The target is a DUF1918 domain-containing protein from Streptomyces, possibly a single domain of it.

Target sequence: MSVNLVVLGKEGQTSEHEGEVVHFVDGKEGQFSYSIDAGALLVWKADPAAATRVEVAYAPHAWIKVSGTRKDS

Starting antibody Fv (H: marks heavy-chain residues, L: light-chain residues and no prefix the target's, each chain numbered sequentially): VH: EVQLVESGGGLVQPGGSLRLSCAASGFTSSDYWMHWVRQAPGKGLEWVAYINENMDVTSYADSVKGRFTISADTSKNTAYLQMNSLRAEDTAVYYCARDEYDEDDPGLRPYWGQGTLVTVSS VL: DIQMTQSPSSLSASVGDRVTITCRASQSISDYLAWYQQKPGKAPKLLIYSADTLESGVPSRFSGSRSGTDFTLTISSLQPEDFATYYCQQLRITPFTFGQGTKVEIK

Modelled complex:
Amino acid sequence: MSVNLVVLGKEGQTSEHEGEVVHFVDGKEGQFSYSIDAGALLVWKADPAAATRVEVAYAPHAWIKVSGTRKDS
Amino acid sequence: EVQLVESGGGLVQPGGSLRLSCAASGFTSSDYWMHWVRQAPGKGLEWVAYINENMDVTSYADSVKGRFTISADTSKNTAYLQMNSLRAEDTAVYYCARDEYDEDDPGLRPYWGQGTLVTVSS
Amino acid sequence: DIQMTQSPSSLSASVGDRVTITCRASQSISDYLAWYQQKPGKAPKLLIYSADTLESGVPSRFSGSRSGTDFTLTISSLQPEDFATYYCQQLRITPFTFGQGTKVEIK
Repeated sequence: MSVNLVVLGKEGQTSEHEGEVVHFVDGKEGQFSYSIDAGALLVWKADPAAATRVEVAYAPHAWIKVSGTRKDS
Repeated sequence: EVQLVESGGGLVQPGGSLRLSCAASGFTSSDYWMHWVRQAPGKGLEWVAYINENMDVTSYADSVKGRFTISADTSKNTAYLQMNSLRAEDTAVYYCARDEYDEDDPGLRPYWGQGTLVTVSS
Repeated sequence: DIQMTQSPSSLSASVGDRVTITCRASQSISDYLAWYQQKPGKAPKLLIYSADTLESGVPSRFSGSRSGTDFTLTISSLQPEDFATYYCQQLRITPFTFGQGTKVEIK
């Protein structure tokens, strides 16, 4: 299981390899995975005590790249 | 035992360039990422740059964007910081830091090198 | 950018004292916070990661805790080797910002 990260797009970005990086690392608060639905990026959190829920969603133009564990249906 | 060794620091005039190296040894994971962090004399720590494990995502502090470039060569276990258009305010000790993913102990826990001094002065 | 407000900037304490240092994040960083110790002329040394997990080889008198966006480093009984400057760093979103530091001095 690898570290999940999301690269956010922002205005004035000079390279597709350069951006703001947000970490979503598995730990005490739960396990993270992602899915892509109609270009929107959904980051899911599986909490030991609660149902799997969307932790954050990014609009189709708000994110550039995602890495990590893809969520199964 | 793990070790990070920075090198390439020195005295340079404003407008000049330097390339710093950070050689890693003793690390066992192929899932890691690298940072550069600097500390001006008598001041606190300032994060400078980041490169991810696939060497395809970078991020920079606003103060160095367009002037500094982080890169890495996994075959040499070495990260680099190319510093161009240097200014007096870039004078600092530059540390590299390496964070590794461990499935059995997930979390962000950077390990630091000893630092290399960069002095930018006329 | 996430601002890390660290307090106090300095403190004086005696060997054996309980010392508490705090960092507050300007927005949620989950538990993606590290604490470092730095002695003069030396690189920072990791003490605590993931807000409350003690790094291997670090004495058990060090501990970390989190309440929302407030983070605390505690030294339960200060030792002579603990006189140093301490920093927090958030590792949630770039730029991975540090607190301004807390210098712990002998009284």

All structures and outcomes here are computed, and none has been checked by experiment.

The first variant, L:Y32F, makes no appreciable difference to the prediction. In CDR-L1, the tyrosine rests against H23, F24 and V25 and hydrogen-bonds to the V25 backbone. Phenylalanine keeps the packing without that bond, suggesting that the hydroxyl contributes little. The starting design remains the baseline.

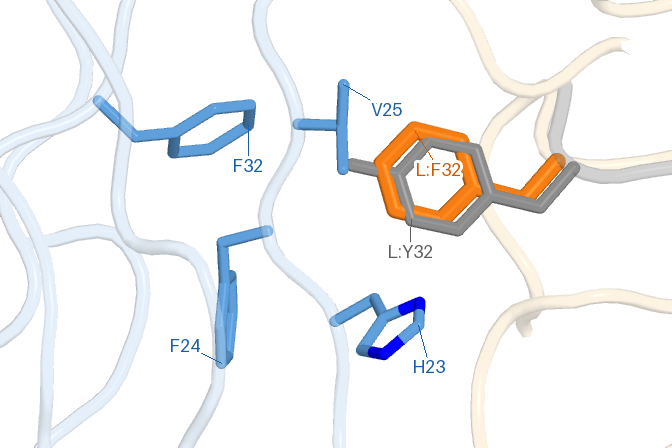
L:Y32F beside H23, F24 and V25, with the old side chain gray, the new one orange and target residues blue. Dashes in these pictures mark polar contacts in a single prediction; the discussion ignores those that don't recur across predictions.

The replacement L:T94I has a strongly negative predicted effect. This CDR-L3 threonine pairs its main chain with that of V21, in a target strand, and makes a further hydrogen bond to the same backbone. With isoleucine, the model cannot place the antibody reliably. Exchanging a hydroxyl for a larger nonpolar group probably removes that extra bond and crowds the pairing.

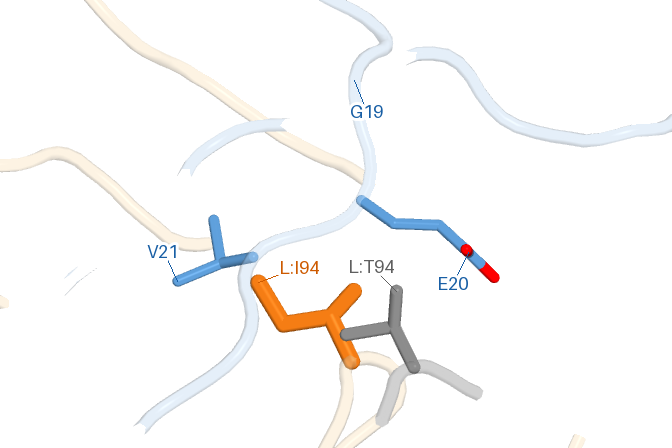
L:T94I with G19, E20 and V21.

L:I93V comes out level with the baseline and is not retained. Isoleucine in this CDR-L3 position contacts V22, while valine reaches both V22 and E20. Either β-branched hydrophobic side chain seems adequate.

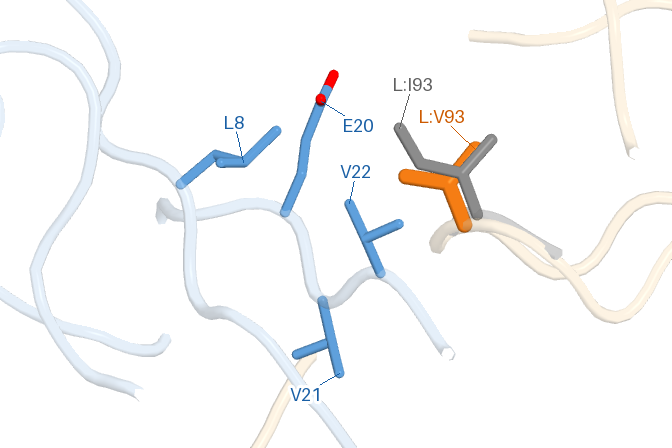
L:I93V near E20, V21 and V22.

With H:Y101Q, the design comes out ahead in the prediction and becomes the baseline. The CDR-H3 tyrosine lies against M1 and bonds to its backbone, whereas glutamine contacts V3. H:W33 also gains V25, although L:S30 and L:R66 lose their interactions with E29. A slimmer polar side chain may fit the target's N-terminal segment more easily than a ring.

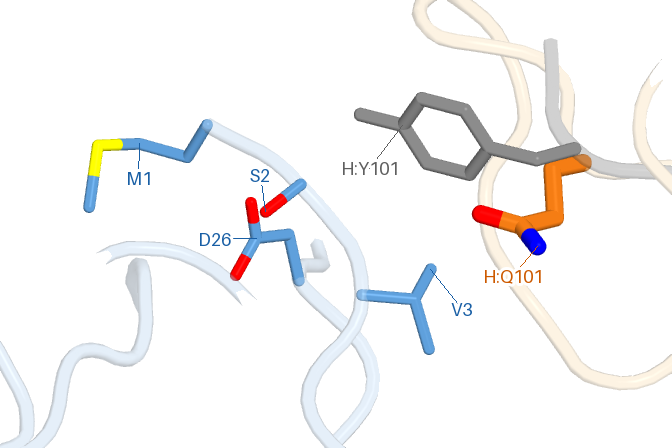
H:Y101Q with M1, S2, V3 and D26.

Together, L:R92L and L:I93L are expected to hurt considerably. In CDR-L3, leucine at L:92 preserves the main-chain pairing with H23 but gives up arginine's additional bond to that backbone and its packing against V22 and F24. Leucine at L:93 keeps V22 but loses the E20 contact that isoleucine makes in this baseline. A looser hold on the strand is a plausible cause, though neither replacement can be blamed individually.

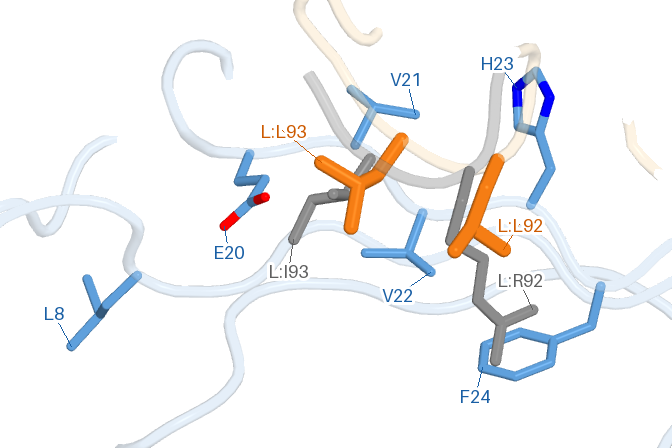
L:R92L and L:I93L along target residues E20 to F24.

The variant combining H:D56P and L:Y32D is more likely to bind, by the model, and both replacements are carried forward. In CDR-H2, aspartate's salt bridge to K65 and backbone bond to H17 give way to a proline that leans on H17 and bonds to K65 through its main chain. Aspartate at L:32 keeps only packing against V25. The pose shifts, bringing H:M55 onto V6 and K65 and moving H:W33 from V25 to V21, while H:V57 leaves V7 and K65. Proline may stiffen the loop in a useful shape, but the credit belongs to the pair.

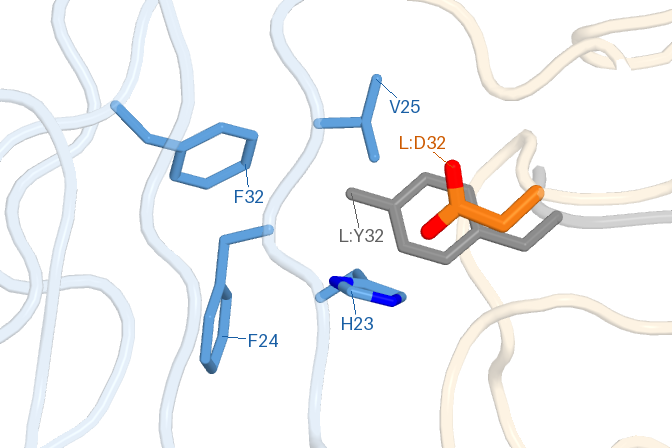
L:Y32D beside H23, F24 and V25.

Pairing H:G107A with L:T94I gives a design far inferior by the score, with no dependable placement on the target. The CDR-H3 glycine only grazes V25, whereas the threonine, in this baseline, bonds to both E20 and the V21 backbone. Since L:T94I alone has already proved similarly disruptive, little can be learned about the alanine.

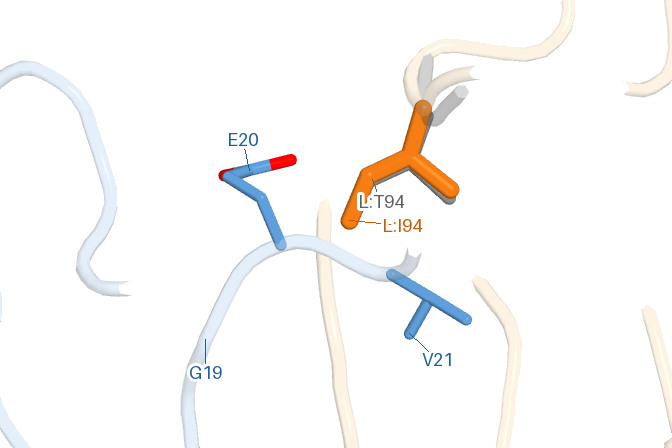
L:T94I with G19, E20 and V21, the variant superimposed on the earlier design's pose.

For H:P106N, the predicted effect is negative. The CDR-H3 proline sits against D26 in a target loop, while asparagine merely brushes K28, and L:D32 loses its contact with V25. Proline probably supplies both a compact packing surface and a restraint on the loop, which asparagine lacks.

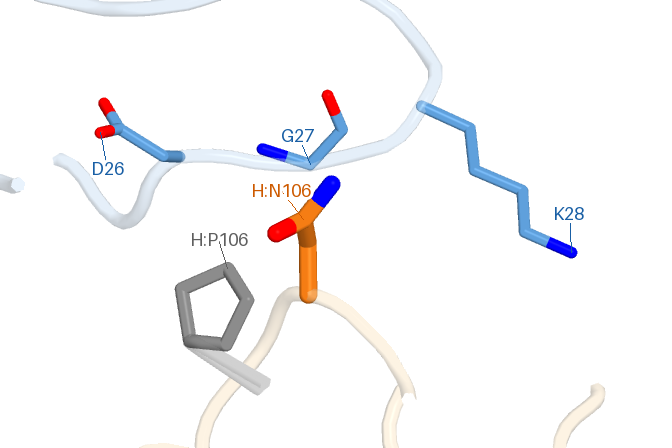
H:P106N near D26, G27 and K28, the old binder superimposed on the new pose.

L:R92H is superior by the score and enters the baseline. Histidine reproduces arginine's main-chain pairing with H23, the additional bond to that backbone and the packing against F24. The contacts therefore do not explain the gain, though a compact polar ring might do the same work with less flexibility to lose.

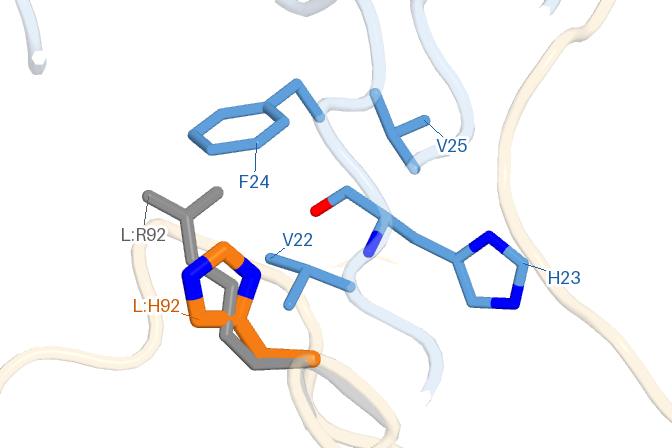
L:R92H alongside V22, H23, F24 and V25.

H:E103D leaves the prediction essentially unchanged, and the baseline stands. Neither acid makes a persistent target contact from this CDR-H3 position, so shortening the side chain plausibly matters little, even though H:M55 loses touch with N4.

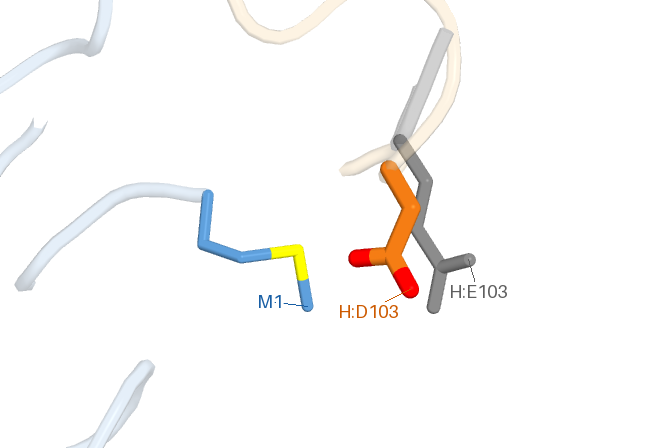
H:E103D with target residue M1.

The H:W33F variant comes out behind in the prediction. Tryptophan in CDR-H1 spans N4, V21 and H23, whereas phenylalanine only skims N4. L:L91 gains a backbone bond to H23, but this apparently cannot make up for the coverage of the larger ring.

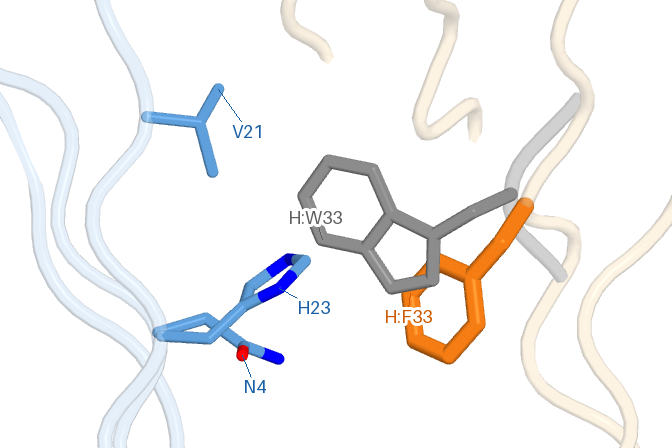
H:W33F facing N4, V21 and H23.

H:P56L makes the design less likely to bind, by the model. Leucine keeps proline's contacts with H17 and K65 and adds a backbone bond to H17, while H:M55 gains contacts with K65 and S67. These additions do not account for the decline, which may instead reflect the loss of proline's constraint on CDR-H2.

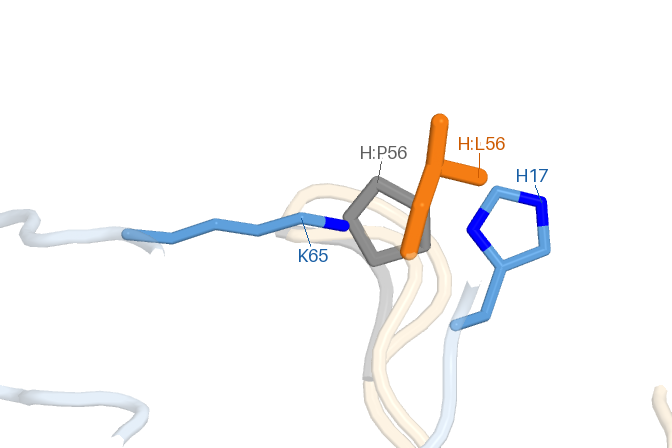
H:P56L with H17 and K65.

Combining H:Q101F with L:D32Y puts the design far behind in the prediction. Glutamine, which by now hydrogen-bonds to N4, is replaced by a ring that makes only glancing contact with M1. The restored tyrosine regains F24, V25 and the V25 backbone bond where aspartate had hardly engaged, and L:D1 comes near the like-charged E20. The result agrees with the earlier preference for glutamine over an aromatic residue at H:101, but the tyrosine may share the responsibility.

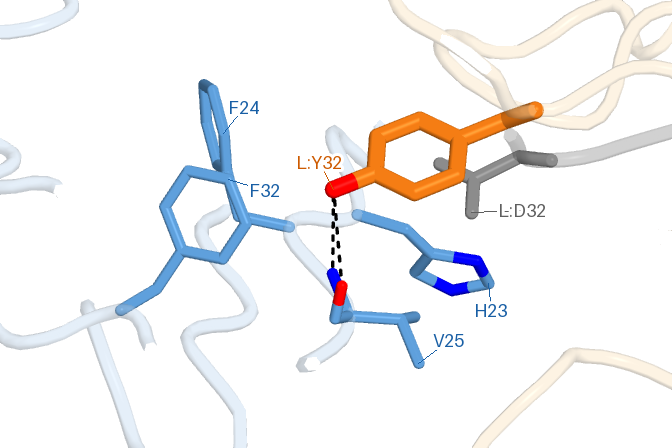
L:D32Y beside H23, F24 and V25.

The double reversion H:P56D and L:H92R has a large negative effect in the prediction. Aspartate recovers its salt bridge to K65, and arginine keeps the H23 and F24 contacts while adding a salt bridge to E55. However, H:M55 loses N4 and V6, and H:W33 loses V21. The new charge pairs seem poor compensation for that packing. Arginine has already ranked below histidine on its own, while the aspartate's share is not isolated.

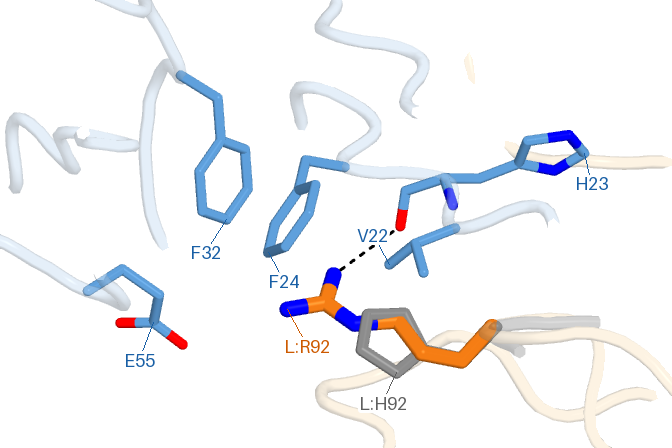
L:H92R with V22, H23, F24 and E55.

H:V57Q is expected to hurt. The CDR-H2 valine nestles against V6 and V21, and glutamine retains these contacts while adding hydrogen bonds to K65 and the E16 backbone. Its neighbours suffer, however: H:T58 loses its main-chain pairing with H17, H:P56 its packing on H17, and H:M55 its contact with V6. The longer polar side chain probably displaces the loop from a site better suited to a small hydrophobic one.

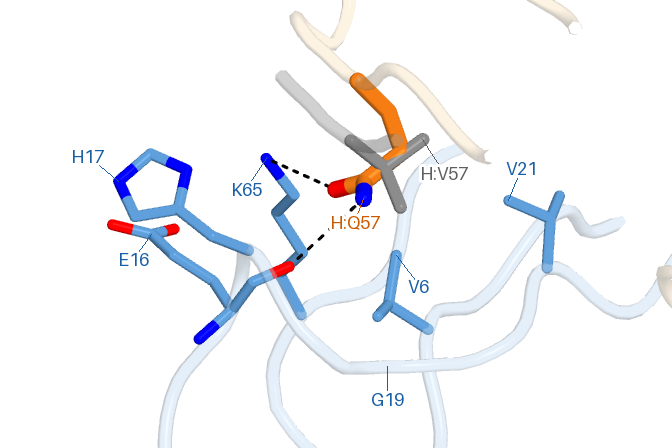
H:V57Q among V6, E16, H17, G19, V21 and K65.

With L:T94I and L:F96G, the design is much less likely to bind, by the model. Isoleucine keeps the main-chain pairing with V21 and touches H23 but lacks threonine's extra bond, while glycine removes the CDR-L3 ring that rested against H23. The pose shifts, with CDR-H3 gaining bonds to D26 as H:W33 loses N4 and V21 and H:Y50 loses H23. The aromatic packing around H23 appears to unravel, although the glycine's part cannot be separated from that of the already unfavorable isoleucine.

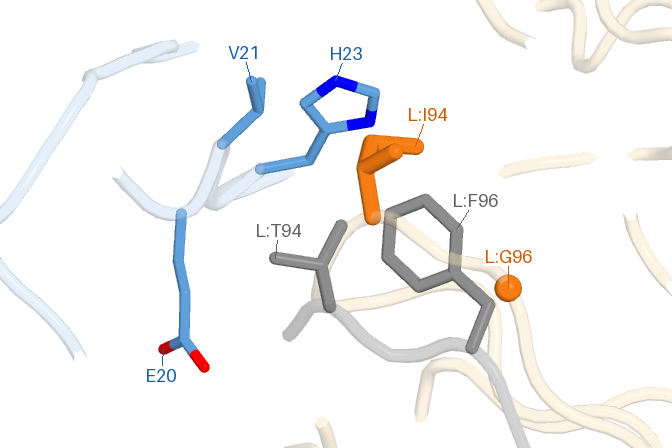
L:T94I and L:F96G with E20, V21 and H23.

The best design overall is thus the baseline established by L:R92H, which also carries H:Y101Q, H:D56P and L:Y32D. It is far superior to the start by the score, and its interface is predicted with confidence.

Final sequence: VH: EVQLVESGGGLVQPGGSLRLSCAASGFTSSDYWMHWVRQAPGKGLEWVAYINENMPVTSYADSVKGRFTISADTSKNTAYLQMNSLRAEDTAVYYCARDEQDEDDPGLRPYWGQGTLVTVSS VL: DIQMTQSPSSLSASVGDRVTITCRASQSISDDLAWYQQKPGKAPKLLIYSADTLESGVPSRFSGSRSGTDFTLTISSLQPEDFATYYCQQLHITPFTFGQGTKVEIK

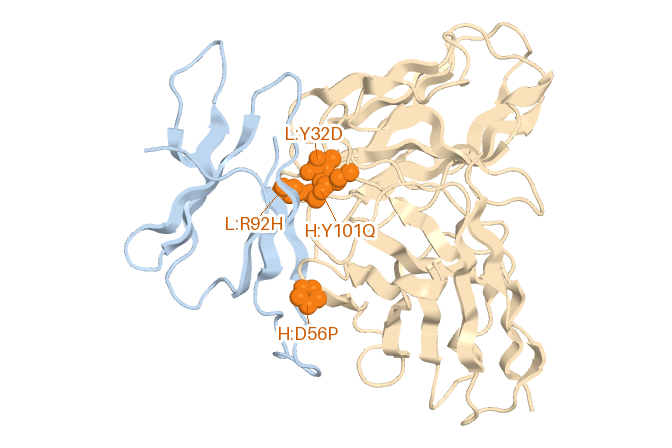
The whole final complex, with the target pale blue, the binder pale orange and side chains that differ from the start as orange spheres.

The predictions favor a binder that pairs with the target's backbone from H17 to H23, using H:T58 at H17 and G19, L:T94 at V21 and L:H92 at H23. In CDR-L3 they prefer the small, hydroxyl-bearing threonine at L:94 and histidine over arginine at L:92, with either isoleucine or valine at L:93 against V22. Around V21 and H23 they favor broad aromatic cover, above all tryptophan at H:33, accompanied by H:Y50 and L:F96. The patch at V6 suits the nonpolar H:M55 and a compact valine at H:57. Proline is preferred at H:56 and H:106, and glutamine at H:101 beside N4, while aspartate at L:32 is supported only in combination.

The changes to avoid, by the model, are isoleucine at L:94, paired leucines at L:92 and L:93, a smaller ring at H:33, an aromatic residue at H:101 and the loss of either proline. Extra hydrogen bonds or salt bridges are not expected to help when they come at the expense of this backbone pairing and close packing.